Biochemist: The target is a regulatory ArsR family protein from Halanaerobium: MKKLLNFLKCIADENRLKILKLLLDSQFCVCQLQELLDKSQSSVSQHLSYFKQLNLLNEDKSGKLIYYSIDRSVYDSFLANLISLKASSLSELELEDLENKINNLDTAAEIRTENKERGCC

The starting nanobody is: EVQLVESGGGLVQPGGSLRLSCTTSTSIEIFYKMGWYRQAPGKQRELVASILVSGNTKYADSMKGRFTISRDNARNTVFLEMNNLTTEDTAVYYCNAKLTDFSGGEEDYWGQGTQVTVSS

Folding the sequences together gives this model.
């Protein structure tokens, strides 16, 4: 869950969503991203750091420049995780505390309705 | 529990064609990458083709133009269409599916393999 959440936080920014789209389609260096987004080097570099922390970037050195693109296998792993939320059990999502709480709801409701029809809630 | 079942292997003459299928017990969309590998006797297992959940494909250089990988999400199936087969394509072909769990751990699933034999 935490890695998927960090990916979602990364792309939940207009500039980073633009960067994601650009780097899915092609490769760019920082100076090109500065020009395309009309942003400072420090702003672009900060945005790229979020992608780097997620291992989302391929780096291709050409002369003195580094060209960035999206690592498609890593990107697709986040897509697959998002798609699989419906199919995954709470245990597989590392949400066993919720699974235990769900399993206890029926038991608690049955015990608490010992002499009342209104039961839980 | 994930299970991969290959089918479509068999005996074919040189120049012939085969279509391999790999059907999963789950949605194939949970795997970020699926693919076909092959292993000839006395050789190491090698990548033939792979396909990402996004649809992007990759082929080993020797397979380009002859083999096509595709996916059908509705049938939970990945296909390998093999054309212009030669005796060098004789091998056991394995389906592979790759999953990253939500903690970042990698998991690989393999089918039992299907024999492809190209001979006159």
């Amino acid at each position: 869950m935490k890695k998927l959440l960090n990916f979602l936080k990364c792309i939940a920014d207009e500039n980073r969503l633009k960067i994601l789209k650009l780097l899915l389609d092609s490769q760019f260096c920082v100076c090109q991203l500065q020009e395309l987004l009309d942003k400072s080097q420090s702003s672009v570099s900060q945005h790229l750091s979020y992608f780097k922390q997620l291992n989302l970037l391929n780096e291709d050195k050409s002369g003195k420049l580094i060209y960035y693109s999206i690592d498609r296998s890593v990107y697709d792993s986040f897509l697959a995780n998002l798609i699989s939320l419906k199919a995954s059990s709470l245990s597989e999502l590392e949400l066993e505390d919720l699974e235990n709480k769900i399993n206890n709801l029926d038991t608690a409701a049955e015990i608490r309705t010992e002499n009342k029809e209104r039961g839980c809630c | 529990e994930v299970q991969l079942v290959e089918s479509g292997g068999g005996l074919v003459q040189p120049g012939g064609s085969l279509r391999l299928s790999c059907t999963t017990s789950t949605s194939i969309e949970i795997f970020y990458k699926m693919g076909w590998y092959r292993q000839a006797p006395g050789k190491q297992r090698e990548l033939v083709a792979s396909i990402l959940v996004s649809g992007n494909t990759k082929y080993a250089d020797s397979m380009k133009g002859r083999f096509t990988i595709s996916r059908d999400n509705a049938r939970n199936t990945v296909f390998l269409e093999m054309n212009n087969l030669t005796t060098e394509d004789t091998a056991v072909y394995y389906c592979n599916a790759k999953l990253t769990d939500f903690s970042g751990g990698e998991e690989d699933y393999w089918g039992q393999g299907t024999q492809v034999t190209v001979s006159s």

Structural biologist: Nothing here is measured in a lab; structures and outcomes alike are computer predictions.

Biochemist: What does N56->D + S103->N, in CDR2 and CDR3, do for the binder?

Structural biologist: The starting nanobody has no reliable pose, so neither old residue has contacts to describe. The pair outperforms it in silico and becomes the parent sequence. Binder D56 forms a salt bridge with target R72, while N103 only grazes target M1 and E94. The charge pairing plausibly anchors CDR2, though this step cannot separate the two mutations.

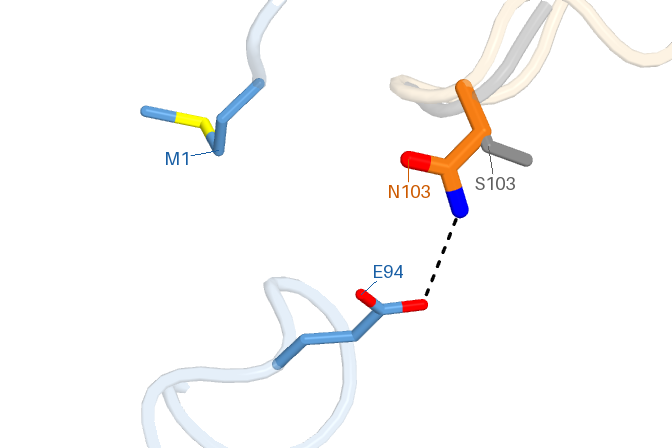
S103->N beside target M1 and E94, with the old side chain gray, the new one orange and target residues blue. In every panel, a dashed line is a polar contact in that particular model; the text goes by what most predictions agree on, which may be fewer bonds.

Biochemist: How about Y32->F + V53->I?

Structural biologist: In CDR1, Y32 rests against target S73, D76 and S77. In CDR2, V53 packs against that same D76 and hydrogen-bonds to it through the backbone. The modelled interface deteriorates sharply, leaving no reliable pose, so the parent sequence stays. Conservative as these mutations look, the tyrosine hydroxyl may matter, or isoleucine's extra carbon may not fit.

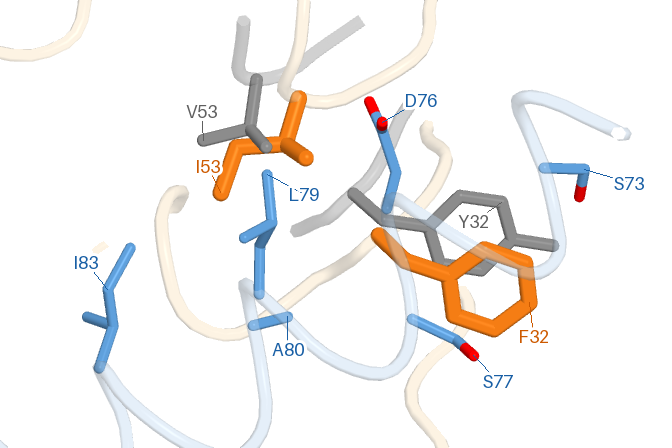
Y32->F + V53->I with target S73, D76, S77 and nearby residues.

Biochemist: What happens with L52->F + D56->N, both in CDR2?

Structural biologist: L52 lies against target R72 and D76, and D56 holds the salt bridge to R72. The variant is a far poorer predicted binder and cannot be placed with confidence. Returning to asparagine removes the charge facing the arginine, a likely cost, and the phenyl ring may also crowd the helix.

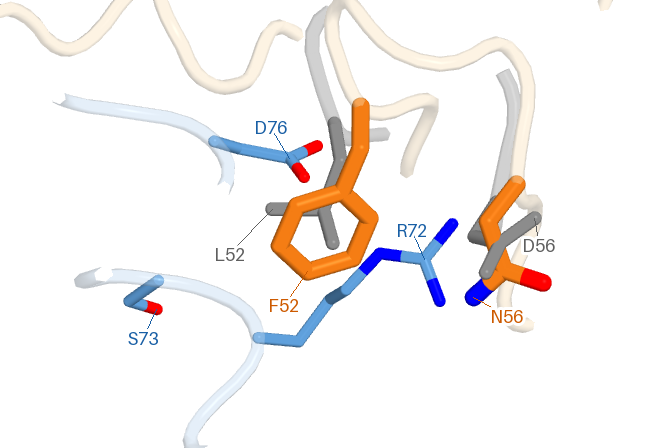
L52->F + D56->N near target R72, S73 and D76.

Biochemist: And D101->N + G104->D, in CDR3?

Structural biologist: Beforehand, D101 just brushes target N81, and G104 target K3. The modelled interface improves, making this the parent sequence. D104 hydrogen-bonds to the backbone of target M1, K2 and K3 and lies against both lysines, while N101 lightly touches target E94. Binder L52 also takes over the contact with target S73 from Y32. Aspartate suits the exposed backbone NH groups at the start of a helix, which may explain the gain, although the mutation at 101 could contribute.

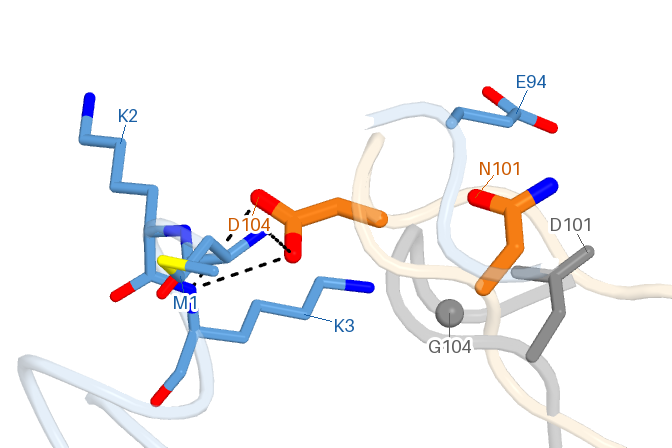
D101->N + G104->D with target M1, K2, K3 and E94.

Biochemist: Where does I30->Q + V53->R lead?

Structural biologist: I30, in CDR1, leans on target S84, and V53 sits on target D76. This step is predicted to be very harmful, gives no dependable pose and is dropped. Both mutations replace branched hydrocarbon with longer polar side chains, which may pack poorly against the helix.

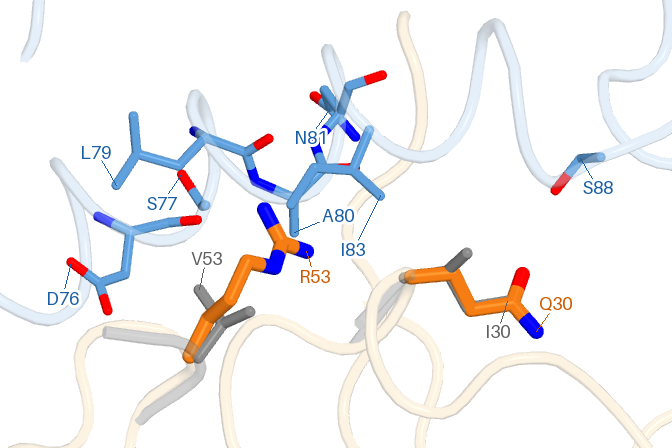
I30->Q + V53->R laid onto the parent's pose, with target residues including D76, A80, I83 and S88.

Biochemist: What about E29->N + F102->Y?

Structural biologist: E29, in CDR1, contacts target I83. F102, in CDR3, nestles among target M1, N81, L85 and L93 and shares a backbone hydrogen bond with M1. The variant underperforms badly in silico, with no trustworthy placement. A hydroxyl may be unwelcome in that largely nonpolar pocket, but shortening residue 29 could also hurt.

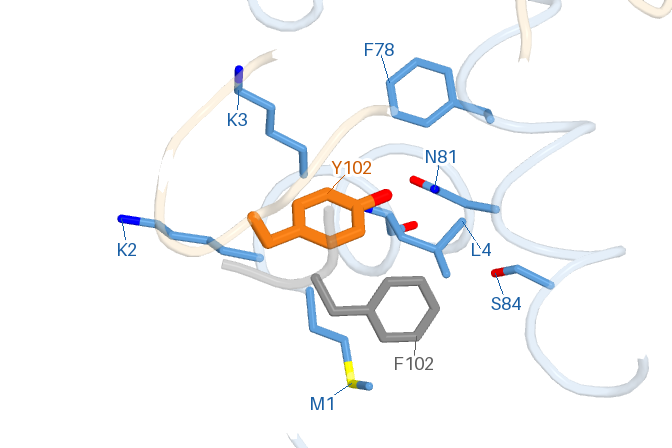
F102->Y laid onto the parent's pose, with target residues including M1, L4, F78 and N81.

Biochemist: How does I30->L + D56->A fare?

Structural biologist: In the parent sequence, I30 meets target S84 and D56 pairs with target R72. The result is a poorer predicted binder and is not kept. L30 still rests on S84, but A56 hardly reaches R72, and binder T100 loses its backbone hydrogen bond to target N81. The missing salt bridge seems the likelier cause, though a pose survives without it.

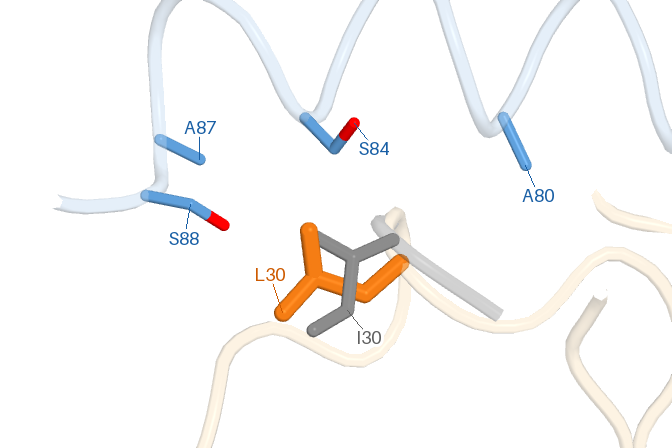
I30->L beside target A80, S84, A87 and S88.

Biochemist: What comes of F31->I + V53->W?

Structural biologist: F31, in CDR1, only skims target A80, whereas V53 sits directly against target D76. The modelled interface deteriorates severely, and no clear pose remains. Tryptophan is probably too large for valine's place, although the ring at 31 might also help shape its own loop.

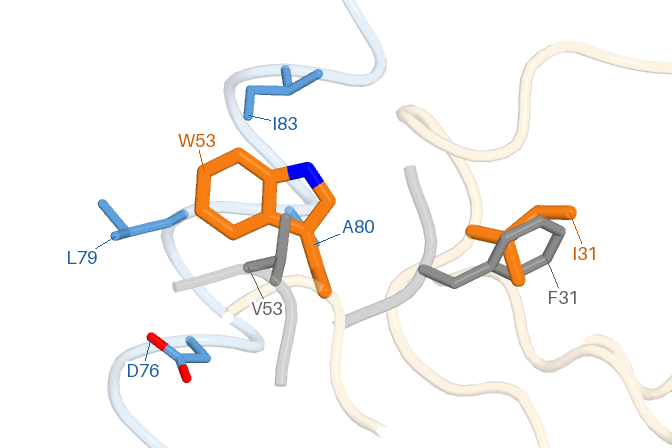
F31->I + V53->W with target D76, L79, A80 and I83.

Biochemist: And L52->I + S54->N, within CDR2?

Structural biologist: L52 spans target R72, S73 and D76, and S54 hydrogen-bonds to D76 through both backbone and side chain. Together the mutations are predicted to be strongly harmful, leaving the contacts undefined. Moving leucine's branch point or lengthening the serine could upset a close fit around that aspartate.

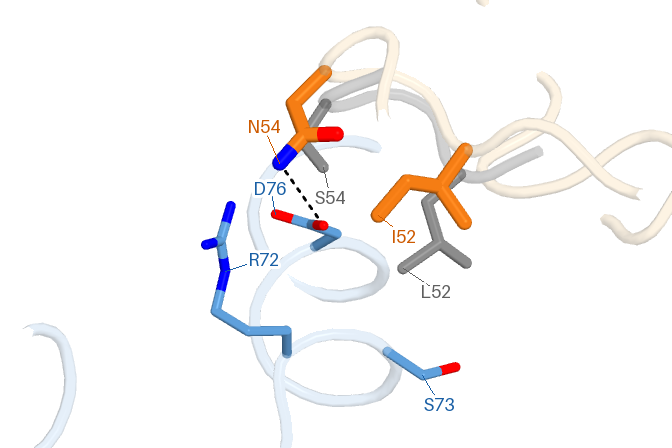
L52->I + S54->N near target R72, S73 and D76.

Biochemist: What does S27->D + L52->Y do?

Structural biologist: S27, in CDR1, has a glancing contact with target A87, and L52 covers target R72, S73 and D76. This is a much poorer predicted binder, without a settled pose. Tyrosine may not fit where leucine does, and the effect of the added charge at 27 is unresolved.

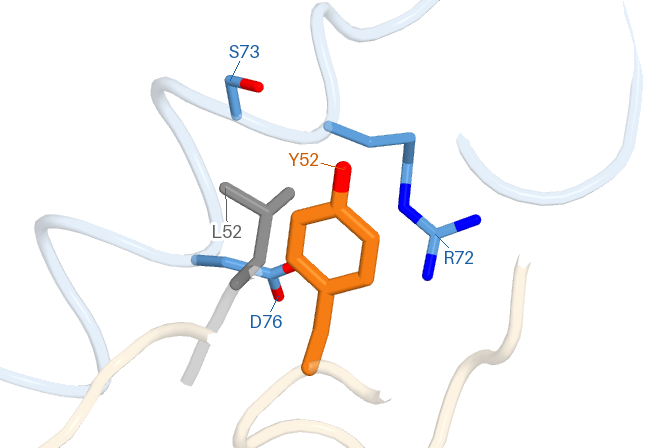
L52->Y beside target R72, S73 and D76.

Biochemist: How about V53->Y + F102->I?

Structural biologist: V53 adjoins target D76, and F102 fills the pocket lined by target M1, N81, L85 and L93. In silico the pair underperforms by a wide margin, and no convincing complex emerges. It may add too much bulk at one site while removing a useful flat ring at the other.

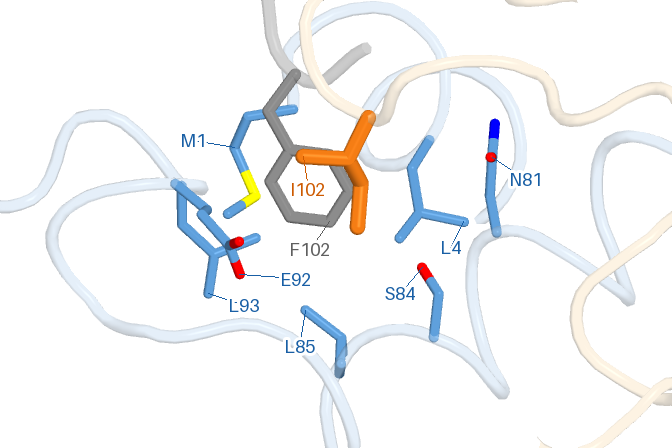
F102->I among target residues including M1, N81, L85 and L93.

Biochemist: What is the prediction for F31->W + S54->P?

Structural biologist: F31 makes only light contact with target A80, while S54 supplies hydrogen bonds to target D76. The modelled interface deteriorates greatly, and the binder's position becomes uncertain. Proline has neither a hydroxyl nor a backbone NH to offer a carboxylate, a plausible cause, though tryptophan's bulk may add to it.

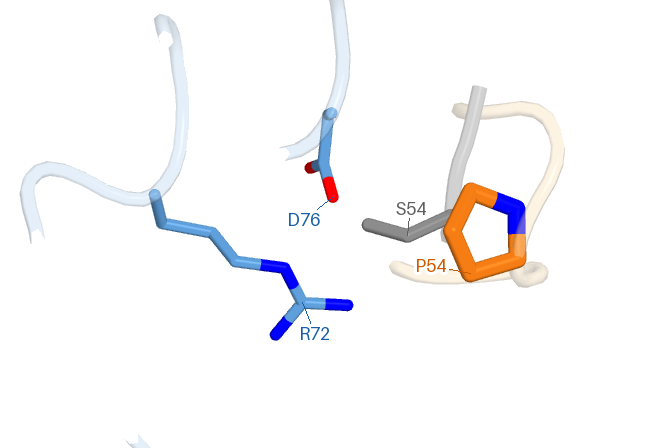
S54->P with target R72 and D76.

Biochemist: And S27->T + D104->E?

Structural biologist: S27 grazes target A87, and D104 engages the backbone of target M1, K2 and K3. The variant underperforms in silico, so the parent sequence stands. T27 keeps the same faint contact, and binder Y32 regains target S73, but E104 retains only the hydrogen bond and packing with K3. Glutamate has the same charge, so its extra length probably spoils the fit at the helix end.

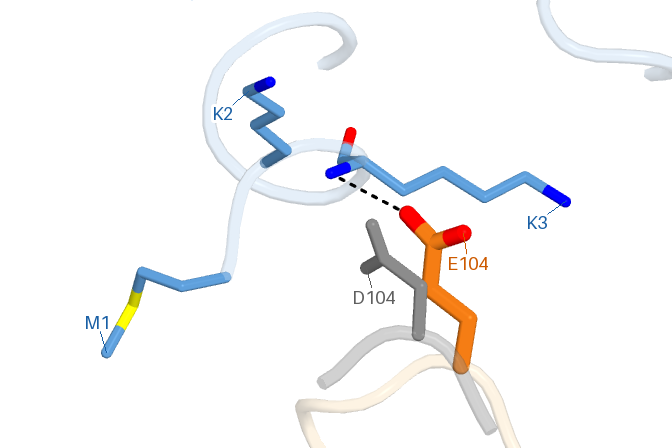
D104->E beside target M1, K2 and K3.

Biochemist: What about the combination D56->I + D104->E?

Structural biologist: These aspartates hold target R72 and the target's first three residues, respectively. Replacing both is predicted to be highly harmful, with no credible pose. The drop exceeds that of the previous step, which also carries E104, suggesting that losing the salt bridge, or adding isoleucine's bulk, brings a further cost.

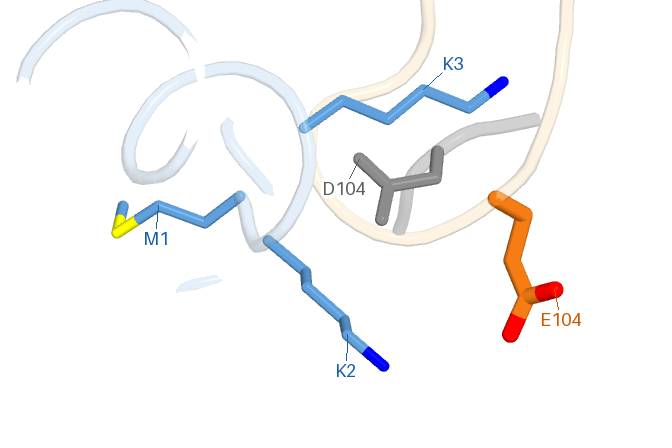
D104->E laid onto the parent's pose, with target M1, K2 and K3.

Biochemist: How does E29->M + F102->L turn out?

Structural biologist: E29 lies on target I83, and F102 sits between target M1, N81, L85 and L93. The variant is a far poorer predicted binder whose contacts cannot be assigned. Leucine keeps position 102 nonpolar, so the ring's shape may matter too, but methionine at 29 could share the blame.

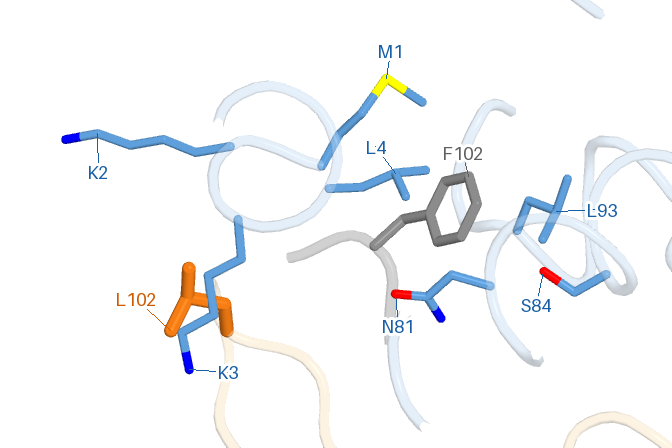
F102->L laid onto the parent's pose, with target residues including M1, L4, N81 and L93.

Biochemist: What happens with L52->R + V53->N?

Structural biologist: Both old residues press against target D76, and L52 also meets target R72 and S73. The modelled interface deteriorates steeply, with no dependable pose. Although arginine could in principle pair with D76, it might be repelled by R72, and both mutations give up compact nonpolar packing.

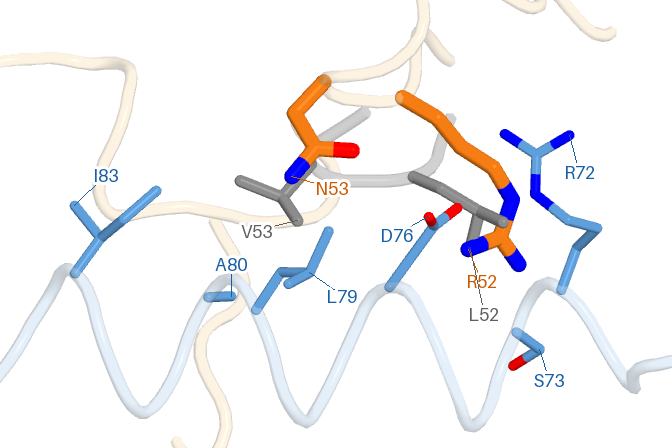
L52->R + V53->N with target R72, S73, D76 and nearby residues.

Biochemist: And I30->L + L99->R?

Structural biologist: I30 rests on target S84, while L99, in CDR3, has no consistent target contact. The pair is predicted to be helpful and becomes the parent sequence. R99 forms a salt bridge with target E94 and hydrogen-bonds to the backbone of target E92. L30 lightly touches target A80, S84, S88, E92 and L93. Elsewhere, binder Y32 regains target S73 and V53 adds target L79 and A80, while N103 loses a hydrogen bond to E94. Since L30 also appears in a step that underperforms, arginine reaching this acidic patch is the likelier contributor, though it is never tested alone.

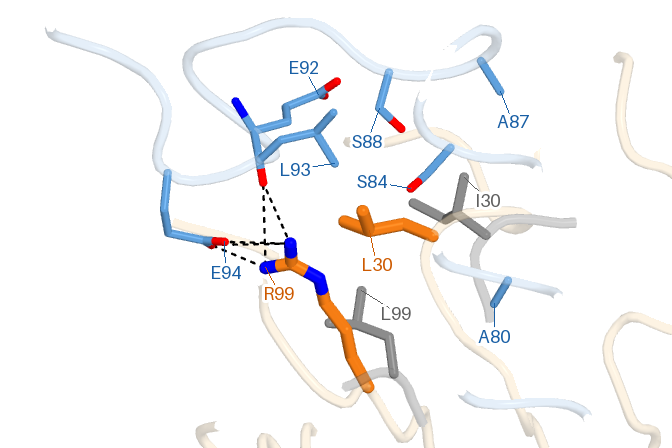
I30->L + L99->R with target A80, S84, A87, S88, E92, L93 and E94.

Biochemist: Which design comes out best overall?

Structural biologist: That one, carrying I30->L + N56->D + L99->R + D101->N + S103->N + G104->D. It far outperforms the start in silico, and its interface is predicted with moderate confidence.

Its sequence is: EVQLVESGGGLVQPGGSLRLSCTTSTSIELFYKMGWYRQAPGKQRELVASILVSGDTKYADSMKGRFTISRDNARNTVFLEMNNLTTEDTAVYYCNAKRTNFNDGEEDYWGQGTQVTVSS

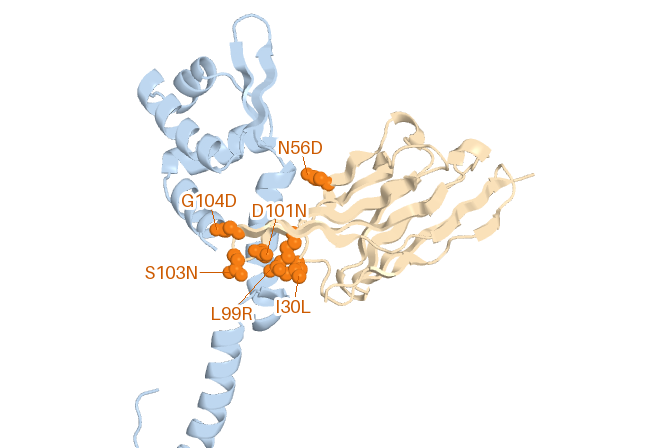
The whole final complex, with the target pale blue, the binder pale orange and side chains that differ from the start as orange spheres.

Biochemist: So what does this target want from a binder?

Structural biologist: The predictions favor a close fit along the target helix bearing R72 and D76. That means binder L52 and V53 for aliphatic packing, S54 for hydrogen bonds to D76, and D56 opposite R72. In CDR1, Y32 and K33 meet target S73, and E29 lies on target I83 and A87.

In CDR3, they favor phenylalanine at 102 among target M1, L85, L93 and L95, a short acidic side chain at 104 against the target's N-terminal backbone, and arginine at 99 facing target E92 and E94. Binder T100 adds a backbone hydrogen bond to target N81, and E106 a salt bridge with target K3.

They argue against aromatic or polar replacements at 52 and 53, replacing S54 or F102, removing the charge at 56 and lengthening D104. Even pairs containing isoleucine at 52 or 53 fare poorly. Every step changes two residues, however, so each preference at a single position remains an inference.